Side-chain preferences of a minibinder against an Actinoplanes Knr4/Smi1-like protein

A tryptophan on a β-strand marks the binding site considered here, on a Knr4/Smi1-like domain-containing protein from Actinoplanes. The site also includes a glycine-rich patch, a methionine, a short hydrophobic strand and loops bearing aspartates. All structures and effects described are computational predictions, and binding has not been measured.

Target sequence: MTVDEAWVRRWRDAMVGLAERVPVGFQDHFGYPPDEHEIGDAATGRELAGLVGVPESLLVFHRVVGEVRLPDVHVGYWIHRPSLEGDFPHALSDGRRIVVFGSDGGGGMFALPRDADGPVLLLNGGAVVGGVHDADRIEFFAADLPAFLTFLRERTEENLRR

Starting binder, 85 residues: SKRERNKRVVEYLIEELAKAAGKYEYPKGVIENFLMFKARRELGLSKEVLEELREKLEKLPLDKITFDEAGEIYERVVERVAEED

The two are predicted to dock like this:
């Protein structure tokens, strides 16, 4: 699927509405208070400058959405705001260069190859030393970033059918 | 009280995490989000205690420890508080 800013804006607008609903009635239903859910404002120019050598889809996304915080949707999902300190260059133990753009509450990290718009990988376990991920398990999670974003929307919709 | 037990968990967790030393370089926020997820869902923290935990975690160099180390510290602290009661 091709990602452009218009597609991302439509995703953002849908997700803002969904994310605002997650906390409503949450404590009564689950017995503990919700954390903050947010579809953040676009990354600043300085934040975008920190995304060096990443797939175009990630740059397009961050021009529209700075971060995603969905801590109470399923296992919890985050897309991280780009850092002004720049991303530490990350790689898999086989030398493939990646960008970690998100995480889940189970200790997973979501990554894209730096030289392709997919697949989105889920890295679990192991250690990260000097930016090298020696993960215990590496899973194909989604074909590309739009598929990953669609997954987040669908999981949020599922959460709201509680 | 549950609130007082949870405040002890937060206090001990911060103390033990502050002692942890490591050579790792996890992306910013990843270990923090992991710990916030576990604590919030397993302990049922009030909003006050949640905010206190997040503020204190943000001050620690959590990128320097692994998920395994963070998880082990968390479990040890929860067990310690449970034994005190």
């Amino acid at each position: 699927m091709t990602v452009d800013e218009a597609w991302v804006r439509r995703w953002r607008d849908a997700m803002v509405g969904l994310a605002e609903r997650v906390p409503v009635g949450f404590q009564d239903h689950f017995g503990y208070p919700p954390d903050e859910h947010e579809i953040g404002d676009a990354a600043t120019g300085r934040e975008l400058a920190g995304l060096v050598g990443v797939p175009e889809s990630l740059l397009v996304f961050h021009r529209v959405v700075g971060e995603v915080r969905l801590p109470d949707v399923h296992v919890g999902y985050w897309i991280h705001r780009p850092s002004l300190e720049g991303d530490f260059p990350h790689a898999l133990s086989d030398g493939r260069r990646i960008v970690v753009f998100g995480s889940d509450g189970g200790g997973g990290m979501f990554a894209l190859p730096r030289d392709a718009d997919g697949p989105v990988l889920l890295l679990n376990g192991g250690a990260v030393v000097g930016g090298v991920h020696d993960a215990d398990r590496i899973e194909f999670f989604a074909a590309d970033l739009p598929a990953f974003l669609t997954f987040l929307r669908e999981r949020t919709e599922e959460n709201l059918r509680r | 009280s549950k609130r007082e037990r949870n405040k002890r968990v937060v206090e001990y967790l911060i103390e033990e995490l502050a002692k942890a030393a490591g050579k790792y370089e996890y992306p910013k926020g990843v270990i923090e989000n992991f710990l916030m997820f576990k604590a919030r869902r397993e302990l049922g923290l009030s909003k006050e205690v949640l905010e206190e935990l997040r503020e204190k975690l943000e001050k620690l160099p959590l990128d320097k420890i692994t998920f395994d180390e963070a998880g082990e510290i968390y479990e040890r602290v929860v067990e310690r508080v449970a034994e005190e009661d």

The binder's loop from Y24 to P27 lies against target M109 and the target strand from A127 to V129. Its second helix places N33 on the tryptophan, target W78, and F34 on target G106 and G107, then directs R40 and R41 toward the acidic loops. R54 on the third helix and F67 on the fourth also reach the target. Each round compares a variant with the incumbent, the best design so far. Residues belong to the binder unless marked as the target's.

1. If F34W and R54G were made, binding would probably be compromised. In the incumbent, F34 rests on target G106 and G107, and R54 forms a salt bridge with target D35. The variant cannot be placed reliably. Tryptophan may be too large for the glycine patch, while glycine removes the salt bridge and may loosen the third helix. The starting design stays.

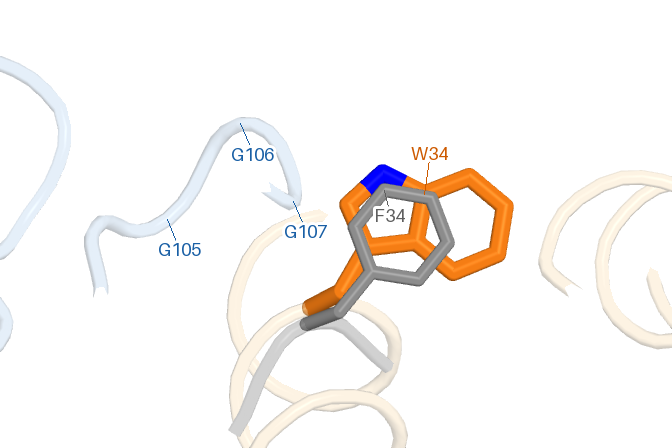
F34W beside target G105, G106 and G107, with the old side chain gray, the new one orange and target residues blue. Here and below, any dashes link polar atoms that lie close in one sampled model; a bond that most other predictions lack is treated as absent in the text.

2. For Y26F with F37R, the predicted effect on binding is about neutral. Phenylalanine at 26 keeps the contacts with target M109 and V128 but loses the hydrogen bond to the backbone of target G126. F37 lies against target V75 and G105, whereas R37 hydrogen-bonds to the target backbone at P71, H74 and V75. R40 and R41 both lose their bonds to target P71, and R41 its salt bridge with target D72, so the new arginine may largely take over from its neighbours. Neither mutation is kept.

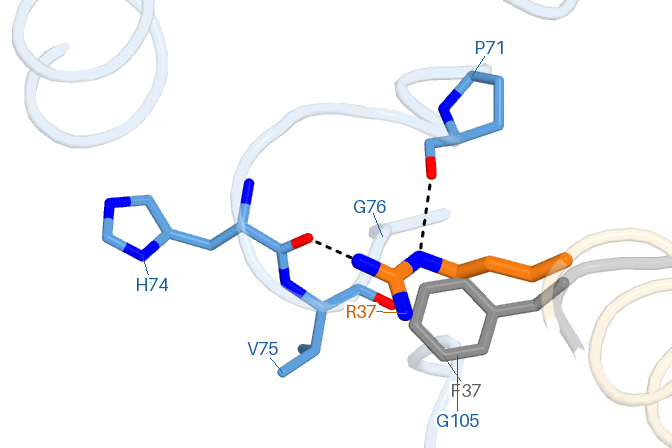
F37R with target P71, H74, V75 and G105.

3. With Y26I and G44S, modelled binding shows a loss relative to the incumbent. Y26 covers target M109 and V128, and G44, in a loop, only grazes target Y32. No dependable arrangement emerges for the variant. A β-branched isoleucine may be a poor substitute for the flat ring, or serine may disturb a turn suited to glycine. Both are set aside.

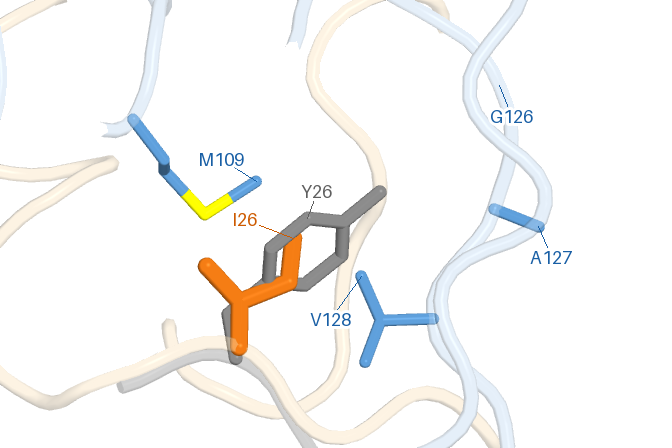
Y26I with target M109, G126, A127 and V128.

4. Predicted affinity for the P27H, R41Y variant goes down. P27 nestles against target H90, V100 and M109, while R41 pairs with target D72 and hydrogen-bonds to target Y32 and the target backbone at P71 and H74. The variant's placement is uncertain. Tyrosine lacks arginine's charge and multiple donors, and histidine lacks proline's rigidity, so either could be responsible. The incumbent stands.

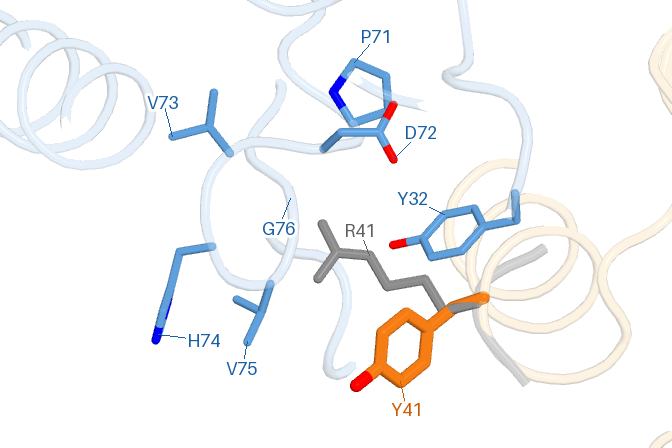
R41Y with target Y32, P71, D72 and H74.

5. If R40M and G44M were made, binding would probably be severely compromised. R40 forms salt bridges with target D35 and D72 and a hydrogen bond to the backbone of target P71. Methionine can supply none of these, which may be why the variant has no well-defined binding mode, although added bulk at 44 could contribute. The pair is dropped.

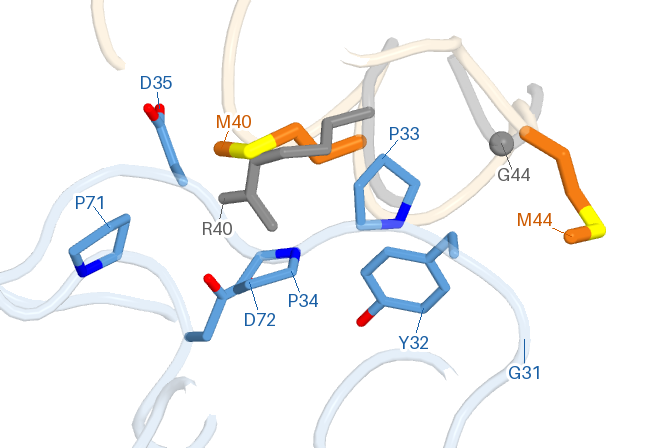
R40M and G44M laid onto the incumbent's pose, with target Y32, D35, P71 and D72.

6. The computed effect of F34M with R54L is essentially null. M34 only brushes target G105, in place of the ring's contact with target G106 and G107. L54 has no lasting contact, giving up both the salt bridge with target D35 and the proximity to the like-charged target R69. The binder shifts, bringing Y26 and V30 to target G107 and P27 to target F88, which may compensate. The incumbent is retained.

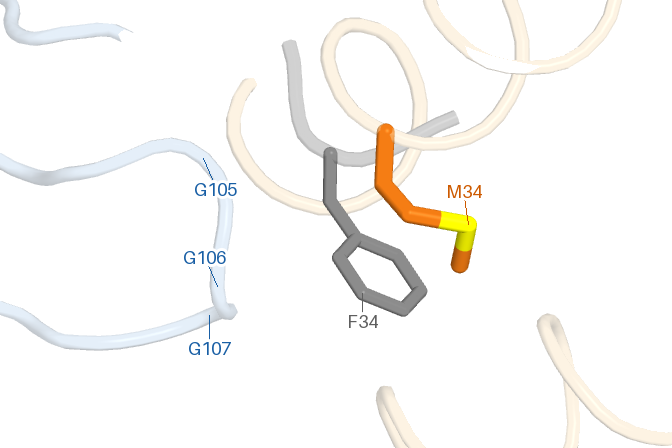
F34M with target G105, G106 and G107.

7. For Y24I with R40Y, predicted binding falls far below that of the incumbent. Y24 lies along target A127, V128 and V129, and R40 engages target D35 and D72. The variant cannot be positioned with confidence. A second large loss involving R40 suggests that its charge matters, but the smaller side chain at 24 may share the blame. Neither is carried forward.

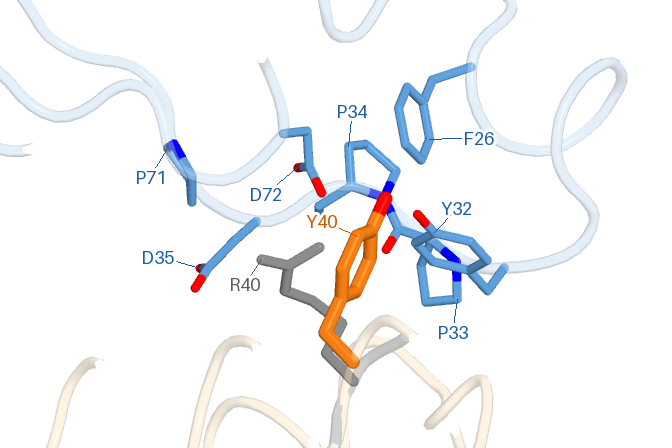
R40Y laid onto the incumbent's pose, with target Y32, D35, P71 and D72.

8. Predicted affinity for the R54K, F67V variant goes up sharply. Lysine, like arginine, pairs with target D35 and sits near target R69. Valine keeps the contact of F67 with target G107 but no longer reaches target M109. Elsewhere, V30 meets target G107 and L50 meets target P33. The smaller side chains may let the helices settle closer, though these modest changes do not fully explain so large a gain. The variant, with both mutations, becomes the incumbent.

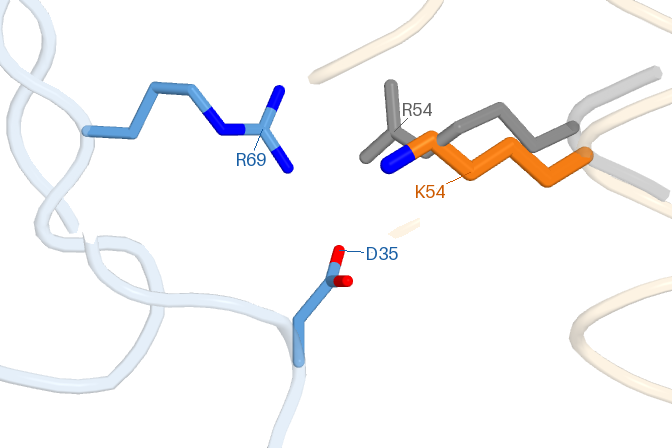
R54K with target D35 and R69.

9. If Y24R and F34M were made, binding would probably weaken. R24 only skims target V128, where tyrosine spans target A127 to V129, and P27 loses target H90 and V100. M34 still covers target G105 to G107. Since methionine is also tolerated in round 6, the lost ring at 24 is the likelier cause, although it is not tested alone. The round 8 design stays.

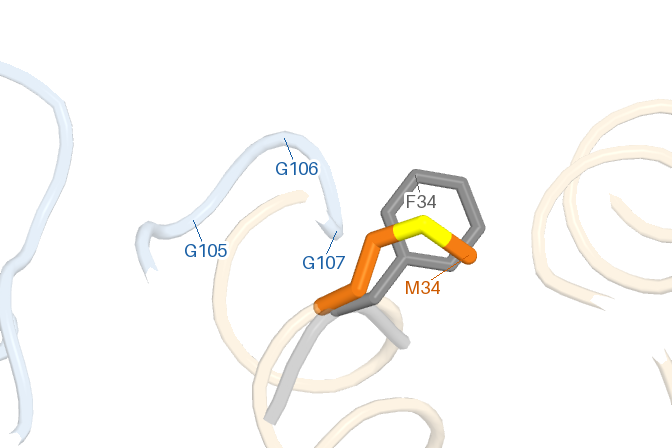
F34M against target G105 to G107.

10. The predicted effect of R40D with K47A is strongly unfavorable. In the incumbent, R40 lies against target D35 and pairs with target D72, while K47 has only a glancing contact with target P33. No reliable complex is obtained. Aspartate would bring negative charge toward two target carboxylates, making repulsion and the lost salt bridge plausible causes. Both mutations are discarded.

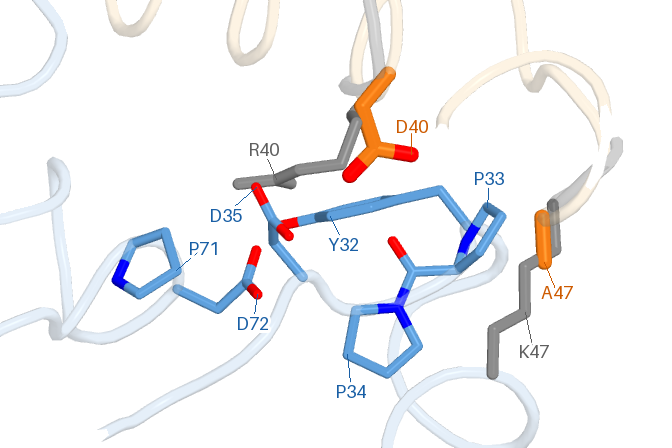
R40D and K47A laid onto the incumbent's pose, with target P33, D35 and D72.

11. With Y26F and L45F, modelled binding shows a large loss against the incumbent. Phenylalanine at 26 retains target V128 but loses target M109 and the hydrogen bond to target G126. F45, like leucine, scarcely reaches target P33, and L50 loses its contact there. Because Y26F is part of a neutral variant in round 2, the missing hydroxyl is an insufficient explanation; bulk at 45 or the changed background may matter. The incumbent is unchanged.

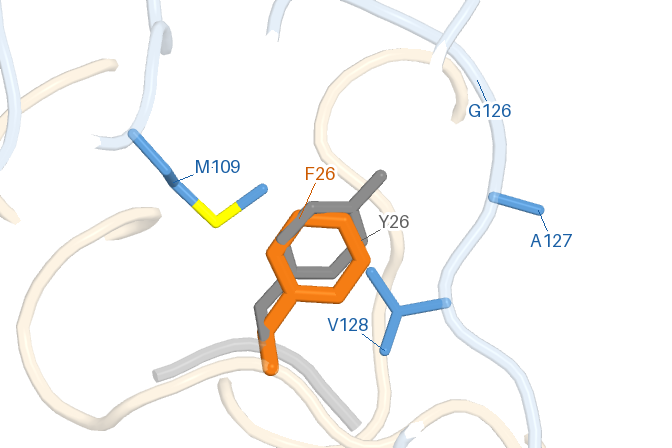
Y26F with target M109, G126, A127 and V128.

12. Predicted affinity for the E25D, M36I variant goes up. D25 preserves the main-chain hydrogen bond with target V128, and adds contact with target F88 and a hydrogen bond to the backbone of target G130. I36 just reaches target D35, whereas M36 has no consistent partner. F37 gains target W78, though R41 loses its hydrogen bond to target Y32 and E51 approaches the like-charged target D35 and E36. The shorter acid may hold its backbone partner more readily, but the credit cannot be divided. Both mutations enter the incumbent.

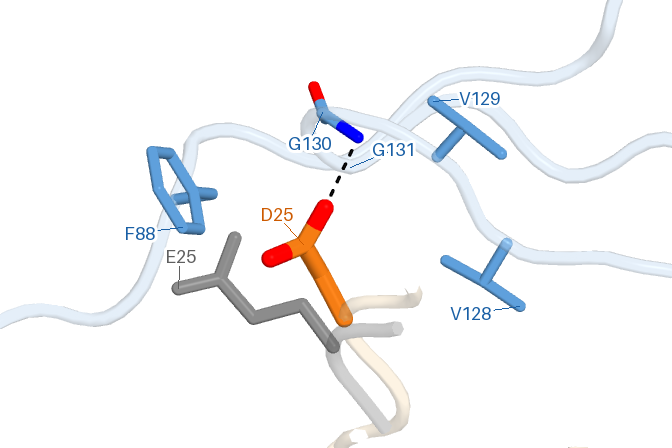
E25D with target F88, V128 and G130.

13. If D25E and Y26V were made, binding would probably suffer. E25 still touches target F88, but exchanges the bonds to target V128 and G130 for one between its own backbone and target H90. V26 keeps none of the tyrosine's contacts with target M109, V128 and G126. Valine is perhaps too short to hold the loop against the strand. The round 12 design remains.

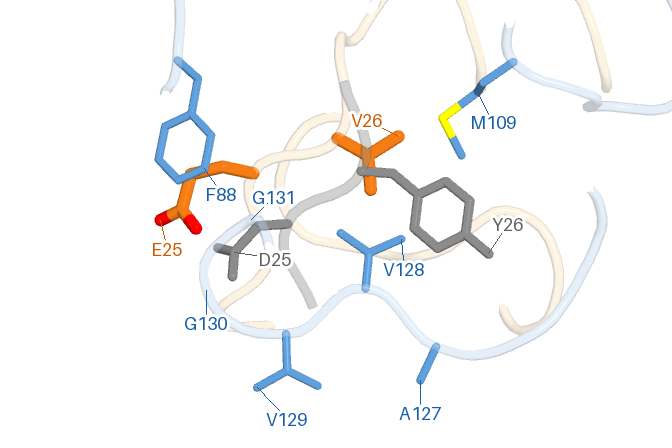
D25E and Y26V with target F88, M109, V128 and G130.

14. The computed effect of D25E with P27V is unfavorable. Here E25 keeps its main-chain bond with target V128, while its other hydrogen bond moves from target G130 to G131. P27 contacts target H90, V100, M109 and H133, of which valine retains only V100, and F37 leaves target W78. Proline may be shaping the loop, although the return to glutamate could also carry a cost. Neither is adopted.

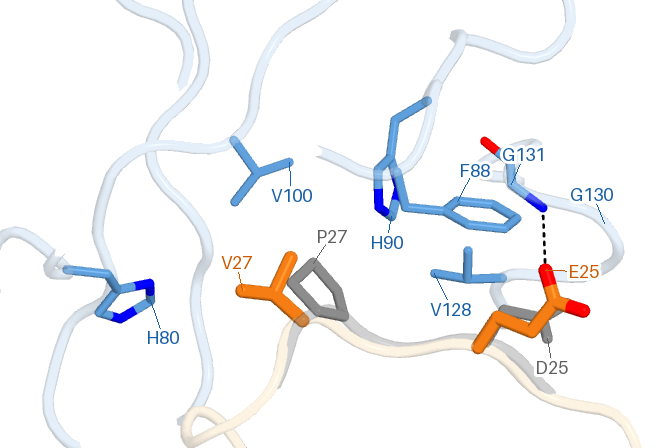
D25E and P27V with target F88, H90, V100, V128 and G131.

15. For G29I with D68E, predicted binding shows a gain over the incumbent. G29 has no stable contact, whereas I29 rests against target H80. E68, like aspartate, remains near the negative charge of target D136. T66 picks up target A127, while Y26 loses its bond to target G126 and P27 parts from target H90 and V100. New packing and the removal of a flexible glycine from a helix may explain the gain, though D68E may contribute. Both are carried forward.

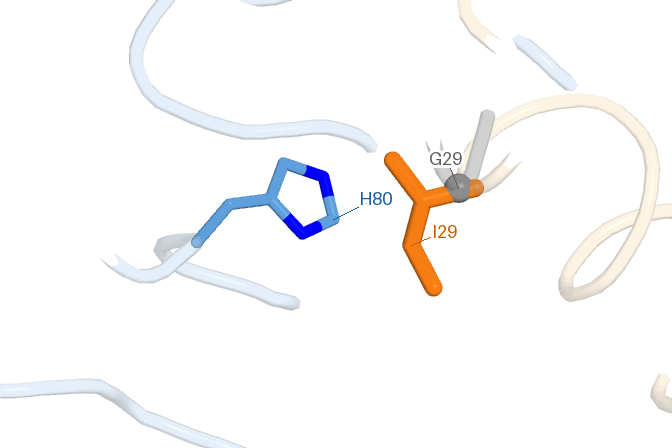
G29I with target H80.

16. Predicted affinity for the N33M, F34A variant goes down steeply. M33 lies against target W78, as asparagine does, but A34 makes only marginal contact with target G105 and G107, where phenylalanine covers target G106 and G107. Glycines leave the backbone exposed for a broad side chain to lie on, and a methyl group probably leaves a gap. A cost from N33M cannot be excluded, and neither mutation is kept.

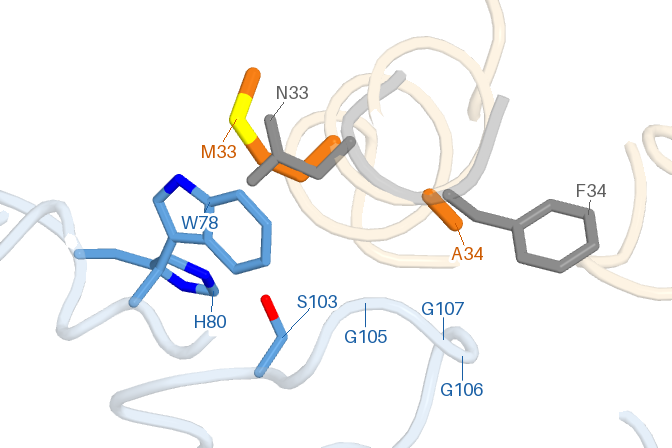
N33M and F34A with target W78 and G105 to G107.

The best design in the series is that of round 15, which carries E25D, G29I, M36I, R54K, F67V and D68E. It is predicted to bind far better than the starting design, and its interface is modelled with confidence.

Final binder sequence: SKRERNKRVVEYLIEELAKAAGKYDYPKIVIENFLIFKARRELGLSKEVLEELKEKLEKLPLDKITVEEAGEIYERVVERVAEED

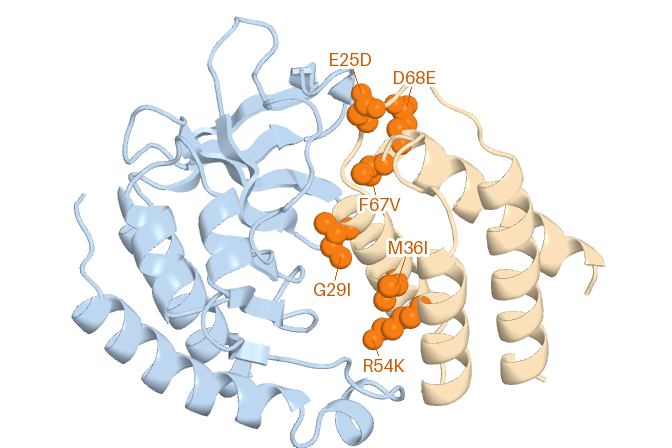
The final complex, with the target pale blue, the binder pale orange and side chains that differ from the start as orange spheres.

Because every variant carries two mutations, preferences at single positions are inferences. Along the target strand from A127 to V129 and at target M109, the predictions favor tyrosines at 24 and 26, proline at 27, and an aspartate at 25 that bonds to the target backbone. The ring at 26 appears more important than its hydrogen bond, which the best design lacks.

On the second helix, they favor isoleucine at 29 against target H80 and phenylalanine at 34 over the glycine patch, where methionine is sometimes tolerated. V30, N33 and F37 complete this face, meeting target M109, W78 and V75 respectively. Toward the acidic loops, they favor positive side chains: arginine at 40 for target D72, arginine at 41 for the backbone of target H74, and lysine at 54 for target D35, the last in combination with a compact valine at 67.

The predictions argue most consistently against replacing R40, since hydrophobic, aromatic and acidic substitutes all accompany large losses. They also disfavor variants that remove the rings at 24 or 26, replace P27 or R41, put alanine or tryptophan at 34, or add bulk to the loop at 44 and 45.